A tryptophan on a loop of the target, an exonuclease domain-containing protein from Rhodospirillales, offers its broad ring to a 65-residue helical minibinder. All structures and binding outcomes here are computer predictions, not measurements.

Target sequence: MRGDDHALIVMDLEWTAWEGSWQRHWTGPGEEMEVVQIGAVRLADTPGLEELGAFEILVRPRINPTLDRYFTDLTGITQDRLDREGVDLKVALGEFAEFIAPSTEAFGFGDEFTHIVTNCQLYGLANPFADCKCDDVRAVVMAHLGVEWVPNSSDLPELMDFTPPGAMHQGLSDSRCVAEALRRARKVGRF

Starting binder: MSKKLTKEEKKEFRKAFRMANKLIREVKKDMTPEEEAKLMESLSGQTPAEVMKIVKKFKKEIEKR

Computed backbone of the complex, before any changes:
């Protein structure tokens, strides 16, 4: 039992990418995986996993501050919006830490804190999530769907036949997709 | 402007997903655990079309050994 913290955090990140980055593992000239958006929801730890709060913040990358067209086409995050609304990673991490507190555990498609750790190292920043963990729920979702490979979280609305909660490939919307998948898994005792 | 999939496009996506899933099951029967792990890493987060391409490539490589 998680003391008096009854909330579950589901999170998703968007980071800079170029056409082919996934296949070459970001080894192209000057390519770095830099966080551009943090999205998350706080869920009640009940059978219904009701949404109690939401978080979304844009982050200005330091090494590649001009977004590639591939990234903007995929995510819908525009350069103009990033320039106007984006904050420095240190600021974003402080706000996110307040959102998830007192929890030290989150859920997501993969260990999203690994990307935060990498970016902190890249920028020479202290990592406020050193004692935090993101539990990978991809296996739970794969088992629920009966599938042989890990789908993208943005594919879940089509795979599970629910209405997309917002524009896909954005942190908050994708977090809500994972949350809905977890609700369905919980109904049958898989989560 | 973001595109919403038409009913027909959604149907084709789901069909492609099922086909890819079936192909993976077939190919895994002939894989070592090491080959399977490499395949699964390559497939993570890919679209059904990309999955089909990757799995077919692995199948050809396995058939040559």
């Amino acid at each position: 039992m998680r003391g008096d913290d009854h909330a579950l955090i589901v999170m998703d990140l968007e980071w800079t990418a170029w056409e082919g980055s996934w296949q070459r593992h970001w080894t192209g000239p000057g390519e770095e995986m830099e966080v551009v958006q943090i999205g998350a929801v706080r869920l009640a730890d009940t059978p219904g996993l009701e949404e109690l709060g939401a978080f979304e913040i844009l982050v200005r990358p330091r090494i590649n501050p001009t977004l590639d067209r591939y990234f903007t086409d995929l995510t819908g995050i525009t350069q103009d919006r990033l320039d106007r609304e984006g904050v420095d990673l240190k600021v974003a991490l402080g706000e996110f830490a307040e959102f998830i507190a007192p929890s030290t555990e989150a859920f997501g498609f993969g260990d999203e804190f690994t990307h935060i750790v990498t970016n902190c190292q890249l920028y020479g920043l202290a990592n406020p999530f050193a004692d935090c963990k993101c539990d990978d729920v991809r296996a739970v979702v794969m088992a629920h769907l009966g599938v042989e490979w890990v789908p993208n979280s943005s594919d879940l609305p089509e795979l599970m036949d629910f209405t997309p909660p917002g524009a896909m490939h954005q942190g908050l919307s994708d977090s809500r997709c994972v949350a809905e998948a977890l609700r369905r898994a919980r109904k049958v005792g898989r989560f | 402007m973001s595109k919403k999939l038409t009913k027909e496009e959604k149907k084709e996506f789901r069909k492609a997903f099922r086909m890819a899933n079936k192909l993976i099951r077939e190919v895994k029967k002939d894989m070592t655990p090491e080959e399977e792990a490499k395949l699964m890493e390559s497939l993570s987060g890919q679209t059904p079309a990309e999955v089909m391409k990757i799995v077919k490539k692995f199948k050809k490589e396995i058939e040559k050994r």

That tryptophan is Trp149, initially surrounded by side chains from all three binder helices. Nearby on the target lie hydrophobic Val147, Pro151 and Leu159, acidic Glu148, Asp155, Glu158 and Asp161, and basic Arg138. Each variant mutates the running best, beginning with the starting binder.

Q: What does N21L/L43I/E50I do?

A: It is predicted to bind worse and is dropped. The binder's Asn21, in helix 1, hydrogen-bonded to the target backbone at Gly146 and Glu148, which a leucine side chain cannot do. That is a plausible cause, but no reliable pose emerges to show the new contacts.

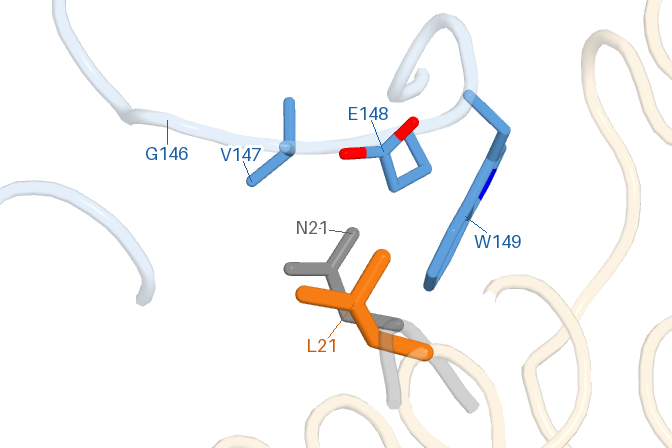
N21L beside target Gly146, Val147, Glu148 and Trp149, with the old side chain gray, the new one orange and target residues blue. Only one of the repeated predictions is pictured each time, with dashes for its possible hydrogen bonds; only those that persist from model to model count as bonds in the text.

Q: How does F17M/Q46T fare?

A: It scores level with the running best and is set aside. The binder's Met17 keeps Phe17's packing on target Trp149, Pro151 and Leu159 but loses Val147, suggesting that another large hydrophobic residue can serve. Binder loop residue 46 loses its backbone hydrogen bond to Trp149.

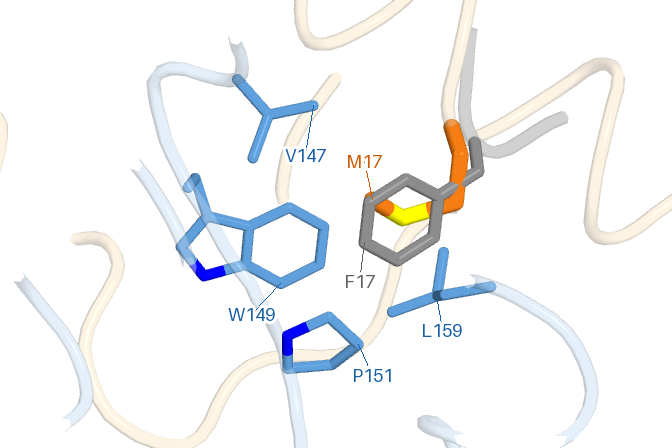
F17M with target Val147, Trp149, Pro151 and Leu159.

Q: What about R14I/S44A/V51H?

A: These mutations are predicted to destabilize the complex and are discarded. The binder loses Arg14, which paired with target Glu158 and Asp161, and the Ser44 hydroxyl near target Arg138. Polar histidine also replaces a valine that rested on Trp149. With the pose uncertain, any of these could matter.

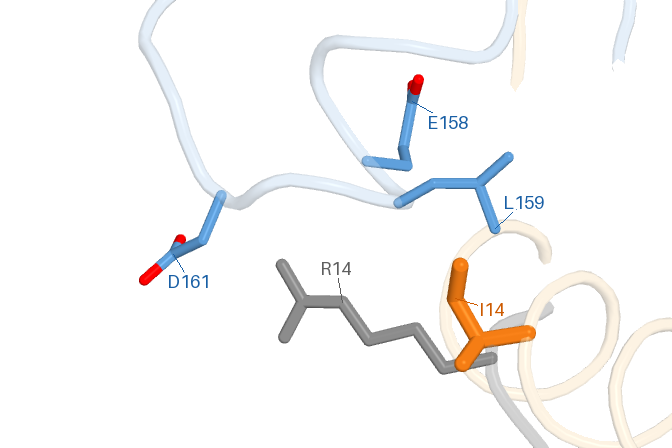
R14I with target Glu158, Leu159 and Asp161.

Q: What follows from F13M/V51A?

A: The variant scores below the running best, which stands. The binder's Phe13 lay against target Asp155, Glu158 and Leu159, and its Val51, in helix 3, against Trp149. Both replacements probably thin the packing, though the model cannot place the binder dependably.

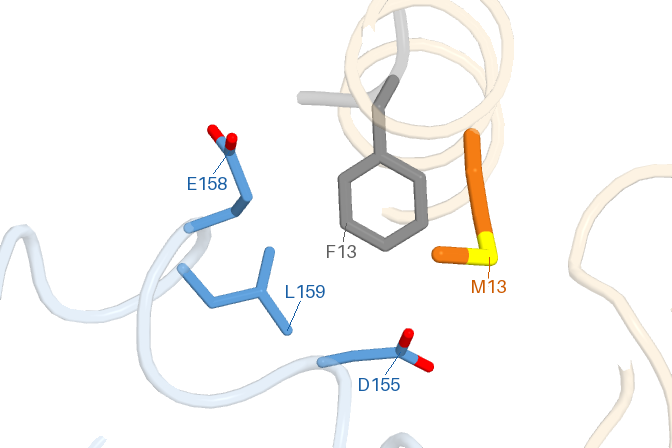
F13M with target Asp155, Glu158 and Leu159.

Q: And K3R/K28S?

A: The pair is predicted to boost binding and becomes the running best. The contacts do not readily explain why: binder position 3 has no lasting target contact before or after, and Ser28 gives up Lys28's salt bridge to target Glu148. Elsewhere, gains such as binder Phe13 reaching target Pro151 come with losses.

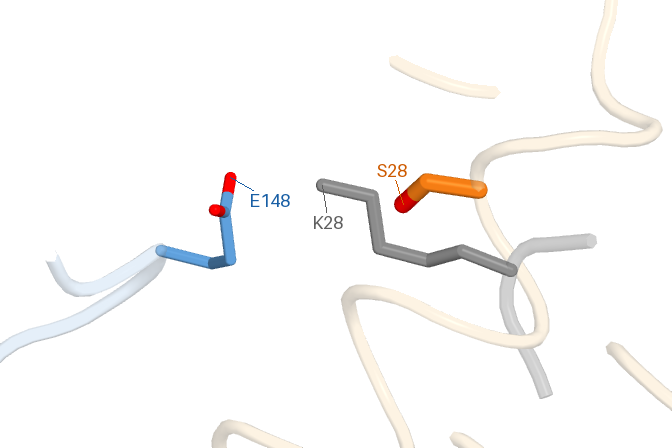
K28S with target Glu148.

Q: What is the effect of S2G/K4P/R14K?

A: This variant is predicted to bind better and is carried forward. The binder's Lys14 keeps the salt bridge to target Asp161 but loses the one to Glu158, while its Met40 gains packing on Trp149. Gly2 loses serine's hydrogen bond to target Met168, and Pro4 stays clear of the target. A reshaped N-terminal loop might help, but the cause is unclear.

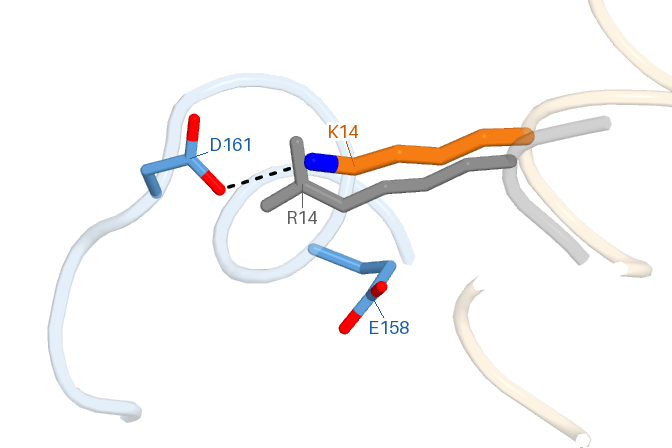
R14K with target Glu158 and Asp161.

Q: How does M1Y/G45Y/E50Q compare?

A: It scores below the running best and is not kept. Yet the binder's Tyr45, replacing a loop glycine, packs against target Trp22, Phe109, Val150 and Asn152 and hydrogen-bonds to Arg138. Tyr1 trades packing on target Leu74 for a hydrogen bond to Asp73. The binder's Asn21 and Met40 lose contacts with Trp149, so the added bulk may come at the expense of the central fit.

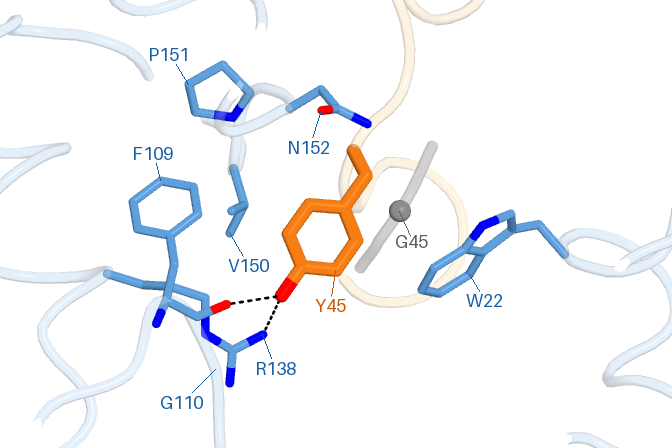
G45Y with target Trp22, Phe109, Arg138, Val150 and Asn152.

Q: What happens with M1F/N21A/I24V?

A: Predicted binding is sharply diminished, and the running best stays. The binder's Asn21 hydrogen-bonded to the backbone of target Glu148 and Trp149, and its Ile24 packed on both. Shortening them probably loosens the hold on this loop, although no trustworthy pose results and replacing Met1, which touched target Leu74, may contribute.

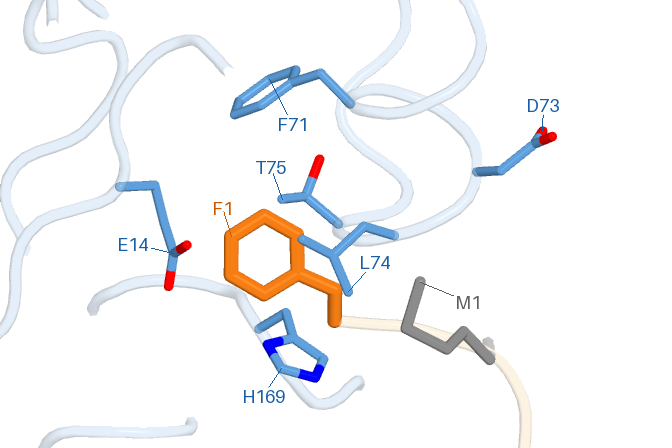
M1F with target Phe71, Asp73, Leu74 and His169.

Q: Where does L5R/R25K/S44D land?

A: It scores above the running best and replaces it. In the binder's loops, Arg5 forms salt bridges with target Asp155 and Glu158, which Leu5 did not engage, and Asp44 pairs with target Arg138, which Ser44 only grazed. Matching these charges plausibly outweighs the loss at binder position 25, where lysine touches target Glu148 without arginine's salt bridge.

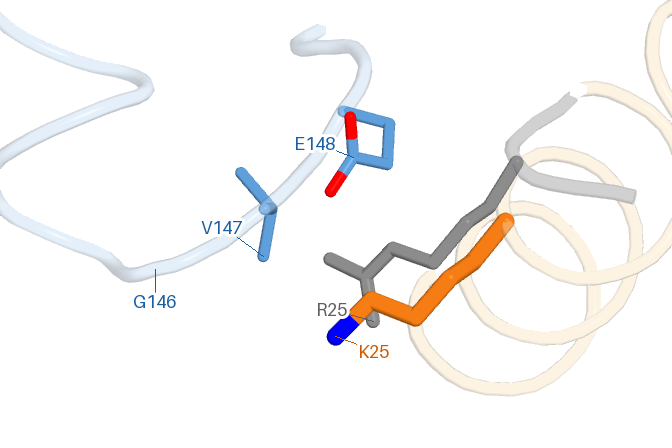
R25K with target Gly146, Val147 and Glu148.

Q: What does G2S/D30N/D44S do to the complex?

A: It is predicted to destabilize it greatly and is dropped, with no clear pose to inspect. The binder's Gly2 only brushed target Leu74 and its Asp30 had no steady partner, so losing Asp44's bridge to target Arg138 is the natural suspect. Earlier designs managed with both serines, however, so context probably matters.

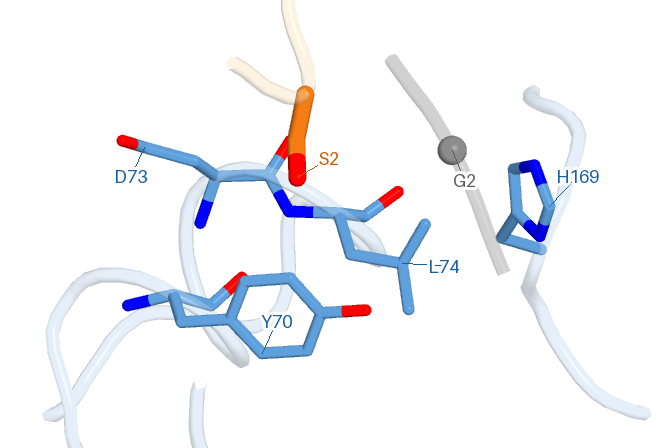
G2S with target Tyr70, Asp73, Leu74 and His169.

Q: How about R5Y/V51E?

A: This variant is predicted to bind far worse and is discarded. Tyrosine cannot replace the binder's Arg5 in salt bridges with target Asp155 and Glu158, and glutamate puts a charge where Val51 packed on Trp149. The pose is too uncertain to separate these likely costs.

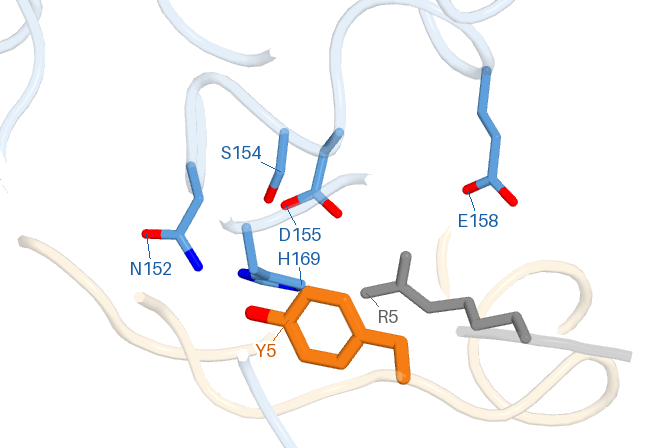
R5Y with target Asn152, Asp155 and Glu158.

Q: What comes of R3E/K14S?

A: It scores far below the running best, which is retained. The binder's Arg3, by now paired with target Asp73, reverses charge, and Ser14 loses Lys14's hold on target Glu158 and Asp161. The binder shifts, bringing its Glu3 to target Trp22, Gln23 and Asn152. Positive charge seems to help position it on this acidic surface.

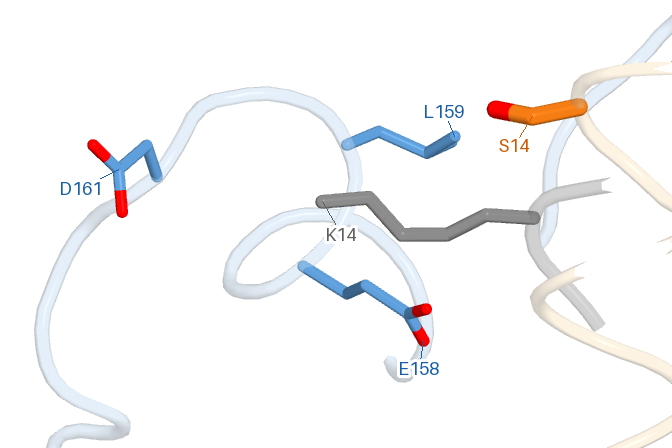
K14S with target Glu158, Leu159 and Asp161.

Q: What is predicted for E36K/E41Y?

A: The pair is predicted to stabilize the complex and becomes the running best. Neither glutamate, in the binder's helix 2, had a steady target contact. Now Lys36 forms a salt bridge with target Glu148, and Tyr41 packs on target His25. Either may help, as may shedding negative charge near an acidic site.

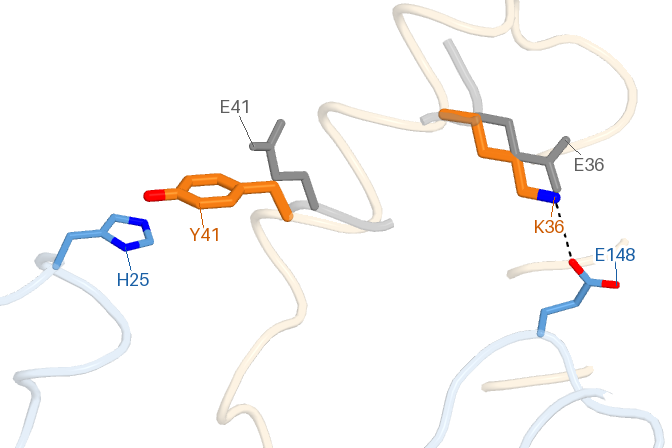
E41Y and E36K with target His25 and Glu148.

Q: How does K38D/L43I perform?

A: Predicted binding is essentially unchanged, so the running best stays. Binder position 38 remains out of contact, and Ile43 packs on target Trp149 as leucine did. The binder's Lys36 loses its bridge to target Glu148 without evident cost.

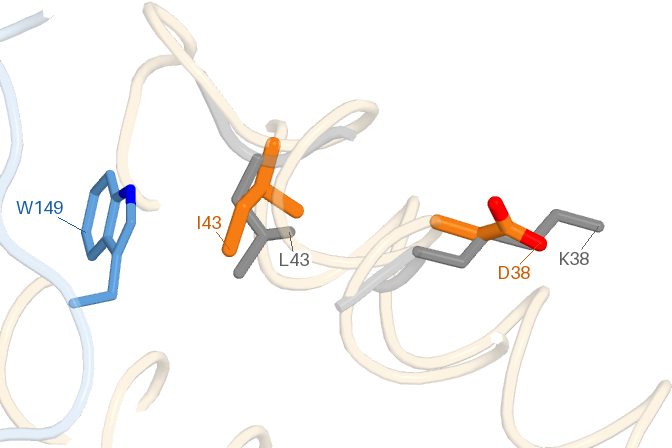
L43I and K38D with target Trp149.

Q: And S28K/L43I?

A: It scores about the same and is not adopted. The binder's restored Lys28 pairs with target Glu148 while Lys36 lets go, suggesting that the lysines substitute for one another. Ile43 still rests on Trp149.

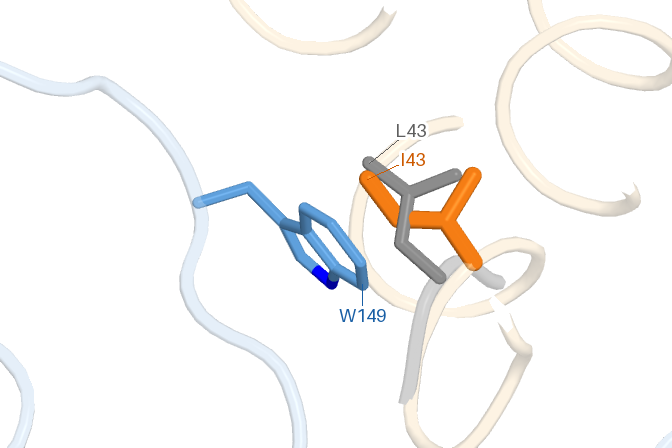
L43I with target Trp149.

Q: What does E34Q/K38D/L43I yield?

A: It ties with the running best, which remains. Binder positions 34 and 38 make no lasting target contact either way, and Ile43 again meets Trp149. Its repeated tolerance suggests that L43I was not the main problem in the first variant.

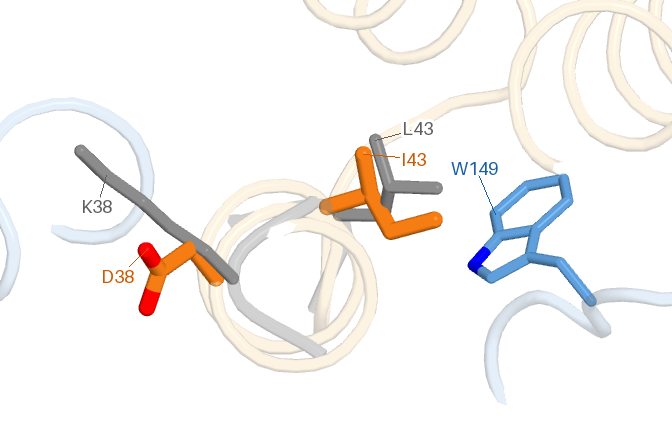
L43I and K38D with target Trp149.

The best design overall is the E36K/E41Y variant, which also inherits S2G/K3R/K4P/L5R/R14K/R25K/K28S/S44D. It is predicted to bind far better than the starting binder, with a confidently modelled interface.

Final binder: MGRPRTKEEKKEFKKAFRMANKLIKEVSKDMTPEEKAKLMYSLDGQTPAEVMKIVKKFKKEIEKR

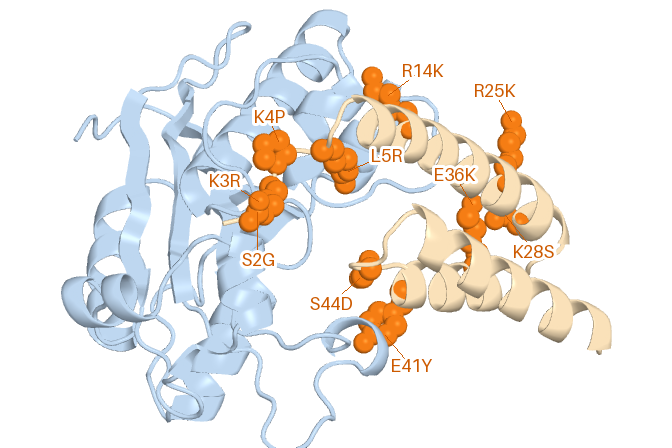
The final complex, with the target pale blue, the binder pale orange and side chains that differ from the start as orange spheres.

The predictions favor a hydrophobic cradle for target Trp149, built from the binder's Phe17, Ile24, Met40, Leu43, Pro48 and Val51, with Phe13 covering target Leu159. Methionine at 17 and isoleucine at 43 appear acceptable. Binder position 21 seems to need a side chain such as asparagine that can hydrogen-bond to the target loop's backbone.

Around this core, they favor complementary charges: binder Arg5 for target Asp155 and Glu158, lysine or arginine at binder position 14 for target Asp161, and binder Asp44 for target Arg138. An aromatic residue at binder position 41 can reach target His25, while no particular salt bridge to target Glu148 looks essential.

They disfavor replacing the binder's Asn21 with a nonpolar residue, making position 51 smaller or polar, removing the charges at 5, 14 or 44, making 3 acidic, and adding bulk at 45. Each of these mutations came with others, so their individual effects remain inferences.